Mutating a minibinder against a bacterial reductase

The target is CDP-6-deoxy-L-threo-D-glycero-4-hexulose-3-dehydrase reductase from Gammaproteobacteria, possibly a single domain of it.

Target sequence: MSSPTITLRASGAQLSAAAGESCLLEILELHDVAVEYQCRSGYCGACRLKLLKGKVAYRQAPLAFVNDGEILPCCCMPLMDIELEI

Starting 91-residue minibinder: GPPSKKIKIKKIKAKKLSDGLYYLQIDVDKKKIKIGEYAILEFEFNGKTYEITARKKEPKRKGTSKTVAFAIDKNSNIYIYGMPKGFEYIQ

Computed backbone of the complex, before any changes:
């Protein structure tokens, strides 16, 4: 199976998960997509984004609260093709 | 001194980390505070009233996050994990 595709709703861009990236935030940064962050470790919540389609995985449950339909890109990876509200 | 604005926070998310230690999250409506003003964020938690004071400055980098993330320990000390861009924690 090919790497998961990340679709950005606002632009329609489709990004491929790069081998060796440790989190979704790094994948987005590699493609010059601006994403807000502070801690990069899941405890402040500043990187919060809405996940419109698909699922992500966290190595460990983040400390910050995550509402239904939201993700913390700094500490997760796509499990399948996903779509982000950005 | 510069003007301050007290904002009563009604919605708080909290989880217990260990005996006497809690992680908390509140959202601030950044538009209620002008650059140069002090924001006094007042909230109640476990029967006690707390205030977080921050000064709004022109941010070096813009952000959309409204989140103040912090901990409260058993002695009622506050430890800040994150603030919205442009807000500097005072006390």

The site is built from target loops and includes the polar Glu36, Gln38 and Arg48, the segment Tyr43 to Ala46, and the hydrophobic stretch Leu63, Ala64 and Phe65. The binder meets it with several strands and loops. All complexes here are modelled, so the outcomes are predictions rather than measurements.

Each round mutates the current lead, the best binder so far, and only a variant that ranks higher replaces it.

Q: What do p.Ala14Lys, p.Gln25Glu and p.Ser65Asn do together?

A: Predicted binding is improved, and all three are kept. On strand 3, binder Glu25 turns a hydrogen bond with target Arg48 into a salt bridge and adds a hydrogen bond to the backbone of target Phe65. Binder positions 14 and 65 keep their contacts. Charge pairing is a plausible cause, though no mutation is isolated.

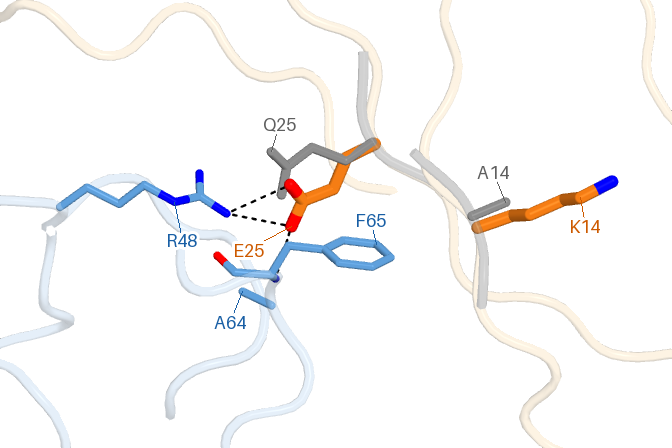
The p.Gln25Glu and p.Ala14Lys mutations, old side chains gray and new ones orange, with target Arg48, Ala64 and Phe65 in blue. Dashes in these pictures mark polar contacts in a single prediction; the discussion ignores those that don't recur across predictions.

Q: How does p.Gly82Ala, on strand 7, fare?

A: It ranks lower. Glycine only grazes target Gln38 and Cys44, whereas alanine rests against Cys44. Meanwhile binder Thr67 loses its hydrogen bond to target Arg48, and binder Tyr81 leaves target Leu63, suggesting that even a methyl group shifts the fit.

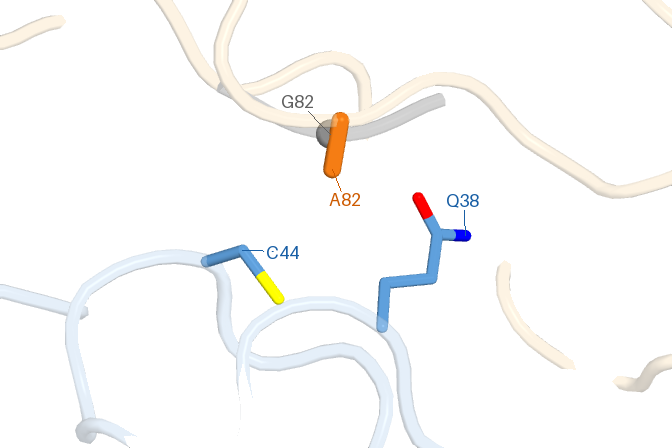
Binder p.Gly82Ala beside target Gln38 and Cys44.

Q: What about p.Glu25Val, p.Tyr81Met and p.Met83Ser?

A: Predicted binding is greatly reduced, and no reliable complex emerges. Valine cannot make the salt bridge to target Arg48, and methionine lacks the ring that lies against target Tyr43 and Leu63. Either loss could matter, as could replacing binder Met83, whose backbone bonds to target Gln38.

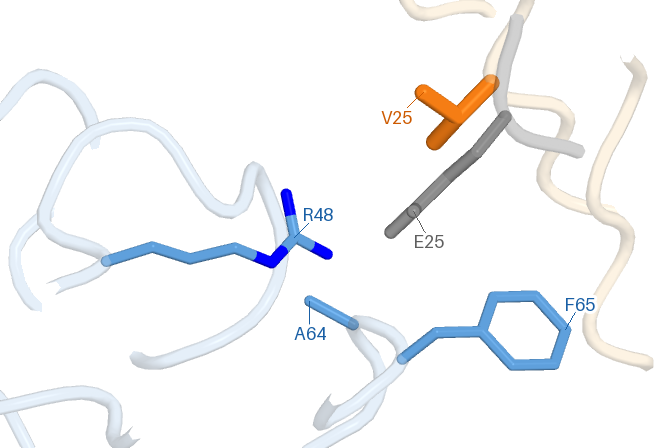
Binder p.Glu25Val overlaid on the earlier pose, with target Arg48 and Phe65.

Q: What follows from p.Lys15Leu with p.Asn65His?

A: The pair comes out far behind in the prediction. In the current lead, Lys15 on strand 2 hydrogen-bonds to the backbone of target Leu63, which a leucine side chain cannot do. The variant's placement is too uncertain to separate this from the loop change beside target Glu36 and Ala46.

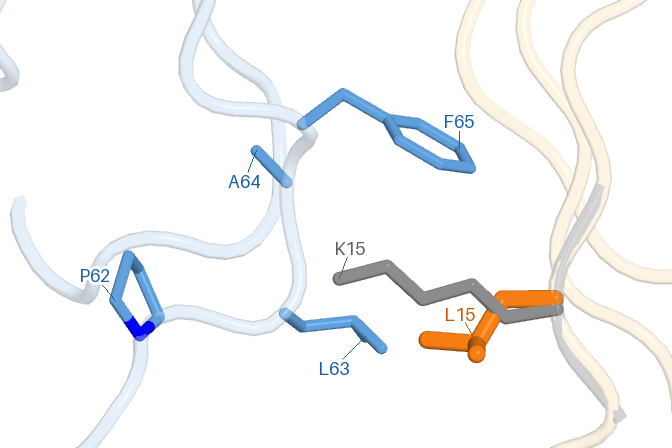
Binder p.Lys15Leu overlaid on the earlier pose, with target Leu63 and Phe65.

Q: And p.Lys15Ser with p.Gly82Phe?

A: This variant ranks far lower, with no dependable docking. Serine is probably too short to replace lysine at target Leu63 and Phe65, and phenylalanine may crowd target Cys44.

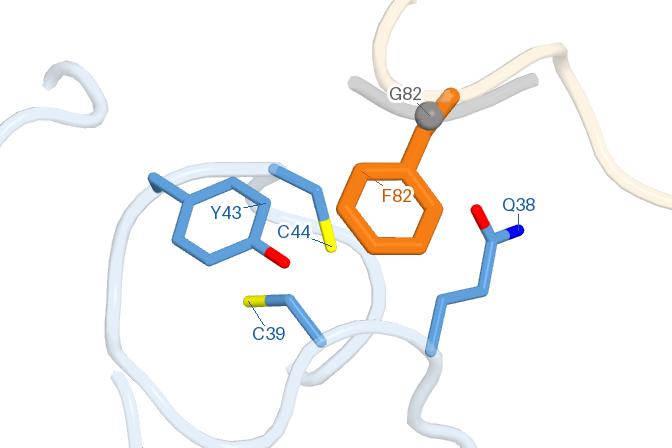
Binder p.Gly82Phe overlaid on the earlier pose, with target Gln38, Tyr43 and Cys44.

Q: How do p.Glu25Val, p.Arg61Leu and p.Tyr81Met combine?

A: The modelled interface deteriorates. Binder Val25 still touches target Phe65 but has no polar bonds, and binder Met81 holds target Tyr43 but loses Leu63. In the binder loop, Leu61 and Lys62 gain contacts along target Val33 to Glu36, while Thr64 and Asn65 lose their backbone bonds to target Glu36. The gains apparently fail to cover the losses.

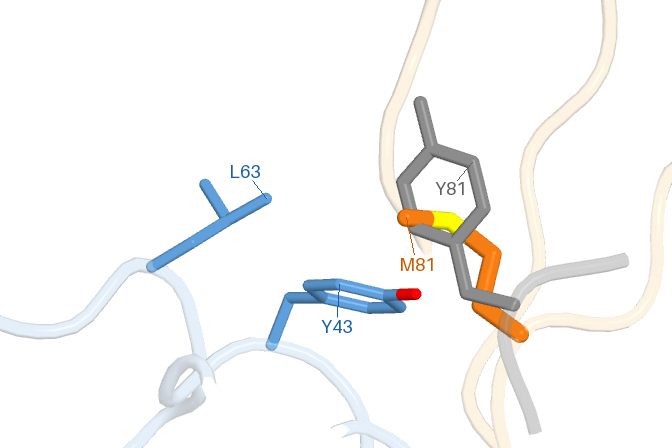
Binder p.Tyr81Met beside target Tyr43 and Leu63.

Q: What does p.Tyr81Phe do alone?

A: It comes out ahead in the prediction and is carried forward. Both rings, on strand 7, lie against target Tyr43 and Leu63, so the contacts do not explain the gain. Perhaps this largely nonpolar spot suits a ring without a hydroxyl.

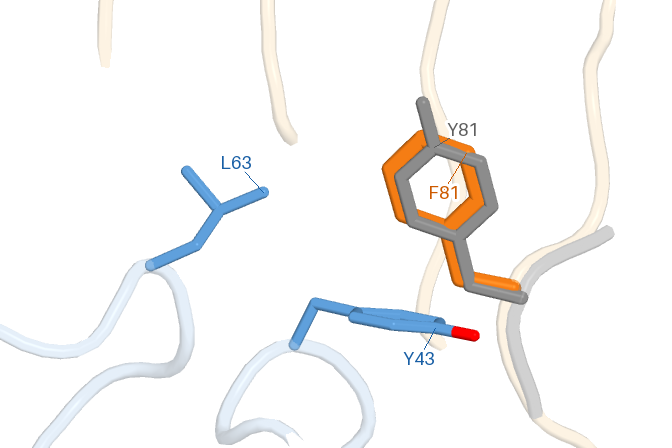
Binder p.Tyr81Phe with target Tyr43 and Leu63.

Q: What happens with the loop mutation p.Met83Asn?

A: Predicted binding is reduced. The methionine's backbone hydrogen-bonds to target Gln38, which asparagine hardly reaches. The side chain may therefore act indirectly, by positioning the loop.

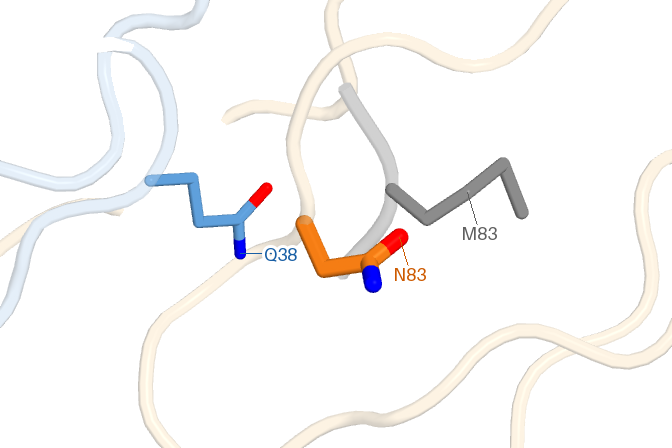
Binder p.Met83Asn beside target Gln38.

Q: Where do p.Asn65Ser, p.Phe81Tyr and p.Lys85Pro leave the design?

A: It is inferior by the score. Contacts at the mutated positions scarcely change, and the binder even gains hydrogen bonds to target Glu36 and Tyr37. Restoring the tyrosine undoes an earlier gain and may be part of the cost.

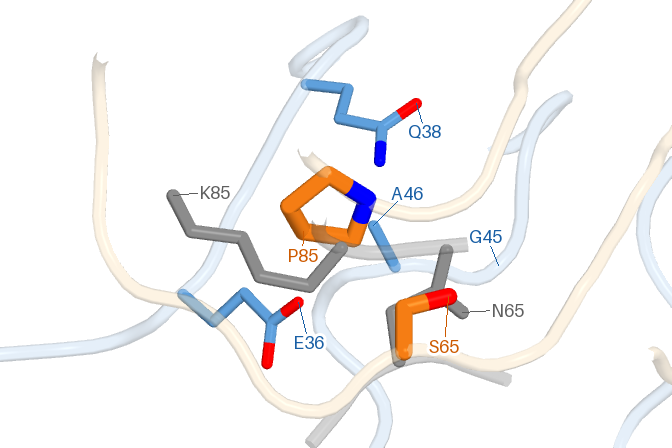
Binder p.Asn65Ser and p.Lys85Pro with target Glu36, Gln38 and Ala46.

Q: What is the effect of p.Glu25Asp?

A: The variant ranks lower. Aspartate keeps the salt bridge with target Arg48 but loses the hydrogen bond to the backbone of target Phe65. It is one carbon shorter, so reach seems to matter alongside charge.

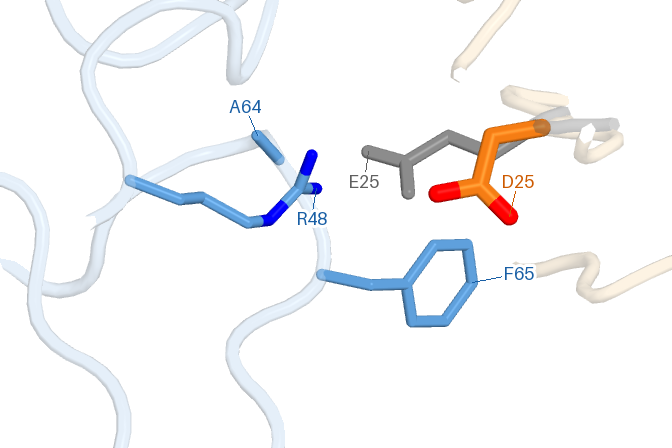
Binder p.Glu25Asp with target Arg48, Ala64 and Phe65.

Q: How about p.Lys14Ala with p.Lys85Pro?

A: The pair falls behind in the prediction. Before and after, binder position 14 only brushes target Phe65, and position 85 only brushes target Glu36. The contacts offer no explanation.

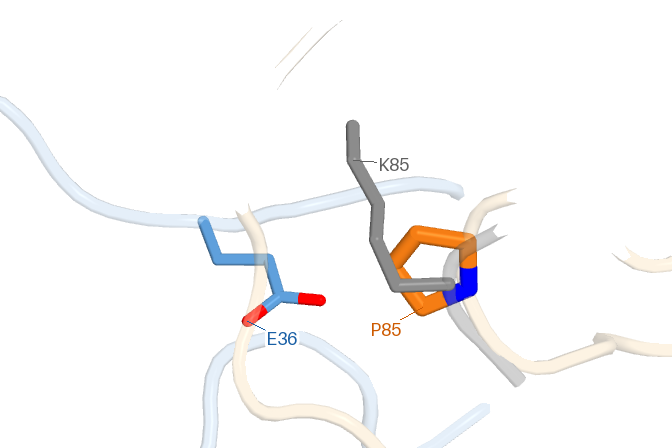
Binder p.Lys85Pro near target Glu36.

Q: What comes of p.Lys14Glu with p.Tyr23Phe?

A: The modelled interface deteriorates sharply. On strand 3, binder Phe23 still covers target Leu63, Ala64 and Phe65, but lacks the hydroxyl that bonds to the backbone of target Tyr43. That loss is a likely cause, although the charge reversal at binder position 14 could contribute.

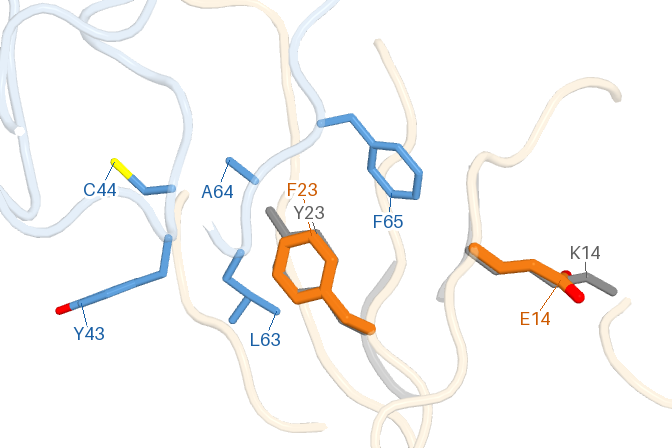
Binder p.Tyr23Phe and p.Lys14Glu with target Tyr43, Leu63 and Phe65.

Q: How do p.Thr67Ser and p.Ile90Leu fare?

A: They are superior by the score, and both join the current lead. On strand 6, binder Ser67 gives up threonine's hydrogen bond to target Arg48, while position 90 has no consistent target contact either way. These contacts do not account for the gain, and neither mutation can be credited alone.

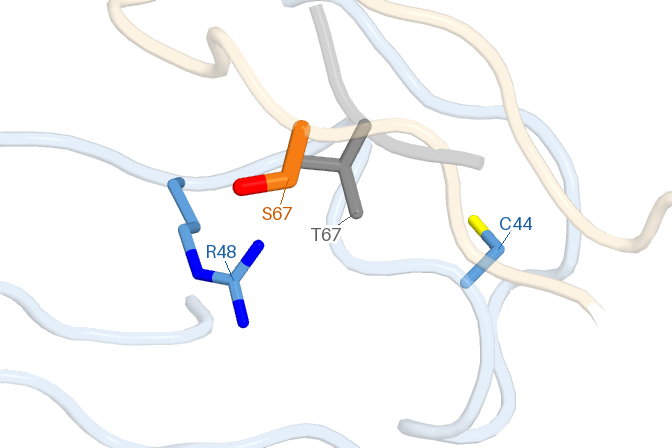
Binder p.Thr67Ser with target Cys44 and Arg48.

Q: What do p.Thr64Ser, p.Ala69Ser and p.Tyr89Phe bring?

A: Predicted binding is greatly reduced. In the current lead, loop residue Thr64 engages target Arg48, rather than Glu36 as at the start. Serine keeps the backbone-to-backbone bond and touches target Leu49, but loses the side-chain bond to the Arg48 backbone. Binder Ser69 adds a hydrogen bond to target Cys44, and position 89 has no lasting contact. The blame cannot be apportioned.

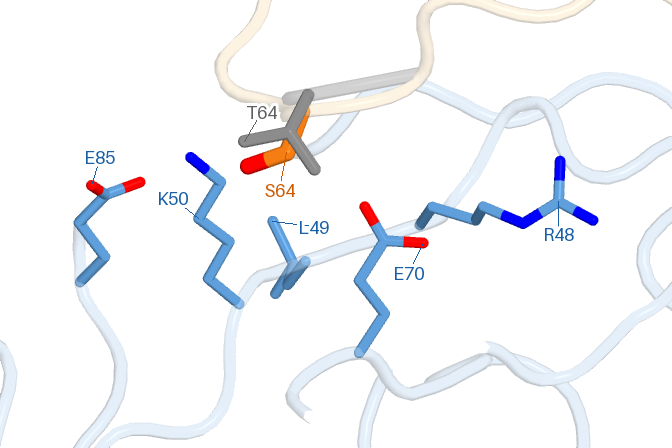
Binder p.Thr64Ser with target Arg48, Leu49 and Lys50.

Q: What if p.Lys14Ala, p.Glu25Gln and p.Asn65Ser restore those starting residues?

A: The design ranks far lower. Binder Gln25 trades the salt bridge with target Arg48 for a hydrogen bond and loses its bond to the target Phe65 backbone. Binder Ser65 touches target Arg48 without asparagine's hydrogen bond. Poorer pairing around that arginine is a reasonable inference.

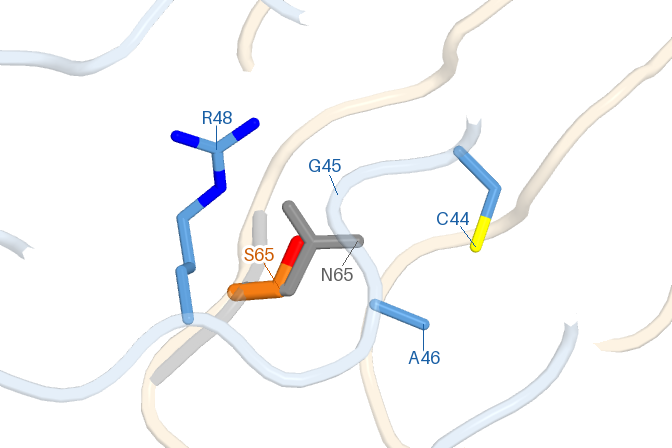
Binder p.Asn65Ser with target Gly45, Ala46 and Arg48.

Q: What does p.Ala69Ser, on strand 6, do by itself?

A: It comes out behind in the prediction. Serine keeps alanine's contact with target Cys44 and adds a hydrogen bond to its backbone. Burying the hydroxyl may cost more than that bond returns.

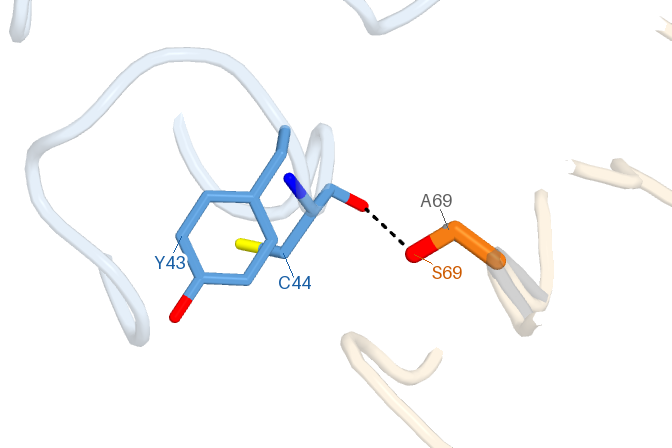
Binder p.Ala69Ser beside target Tyr43 and Cys44.

Q: What happens with p.Lys15Trp?

A: Predicted binding is sharply reduced, and the binder finds no trustworthy placement. A bulky, rigid ring probably cannot copy lysine, which lies along target Phe65 while bonding to the backbone of target Leu63.

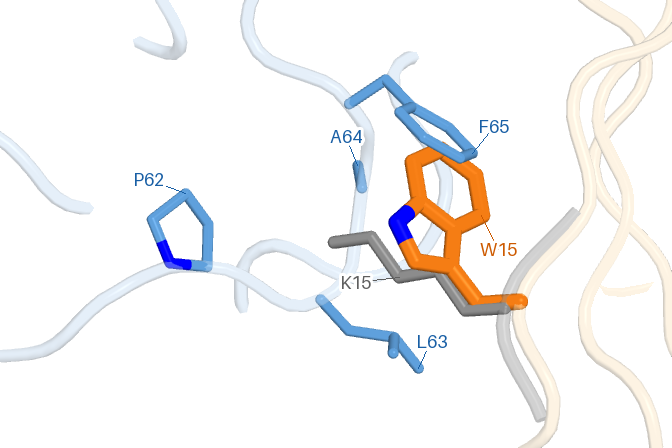
Binder p.Lys15Trp overlaid on the earlier pose, with target Leu63 and Phe65.

The best design comes from round 13 and carries p.Ala14Lys, p.Gln25Glu, p.Ser65Asn, p.Thr67Ser, p.Tyr81Phe and p.Ile90Leu. It ranks far higher than the start, and its interface is predicted with confidence.

Final sequence: GPPSKKIKIKKIKKKKLSDGLYYLEIDVDKKKIKIGEYAILEFEFNGKTYEITARKKEPKRKGTNKSVAFAIDKNSNIYIFGMPKGFEYLQ

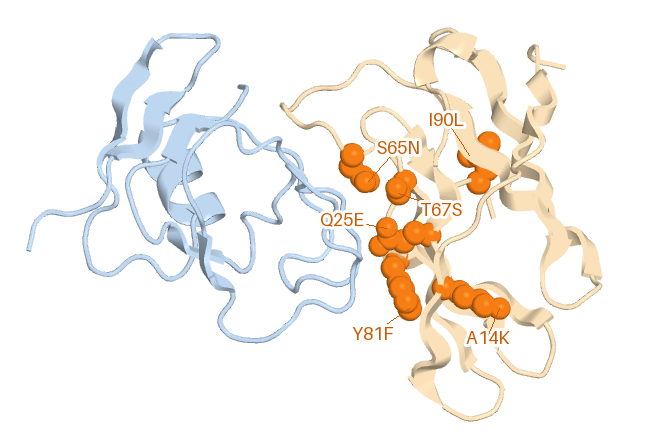
The final complex, target pale blue and binder pale orange, with side chains that differ from the start as orange spheres.

The predictions favor a binder that covers target Leu63 to Phe65 while hydrogen-bonding to nearby backbone. That means lysine at binder position 15, tyrosine at 23 and glutamate at 25, long enough to reach both target Arg48 and the Phe65 backbone. Near target Tyr43 and Cys44, they favor phenylalanine at binder position 81, alanine at 69 and glycine at 82, with Met83 beside target Gln38. In the final model, binder Arg61 and Lys62 hold the loop around target Glu36, and binder Thr64 and Asn65 bond to target Arg48, though none of these is tested alone.

The predictions disfavor replacing binder Lys15, shortening the acid at 25, adding bulk at 82, placing asparagine at 83, or adding a hydroxyl at 69 or 81, even when it makes a new hydrogen bond.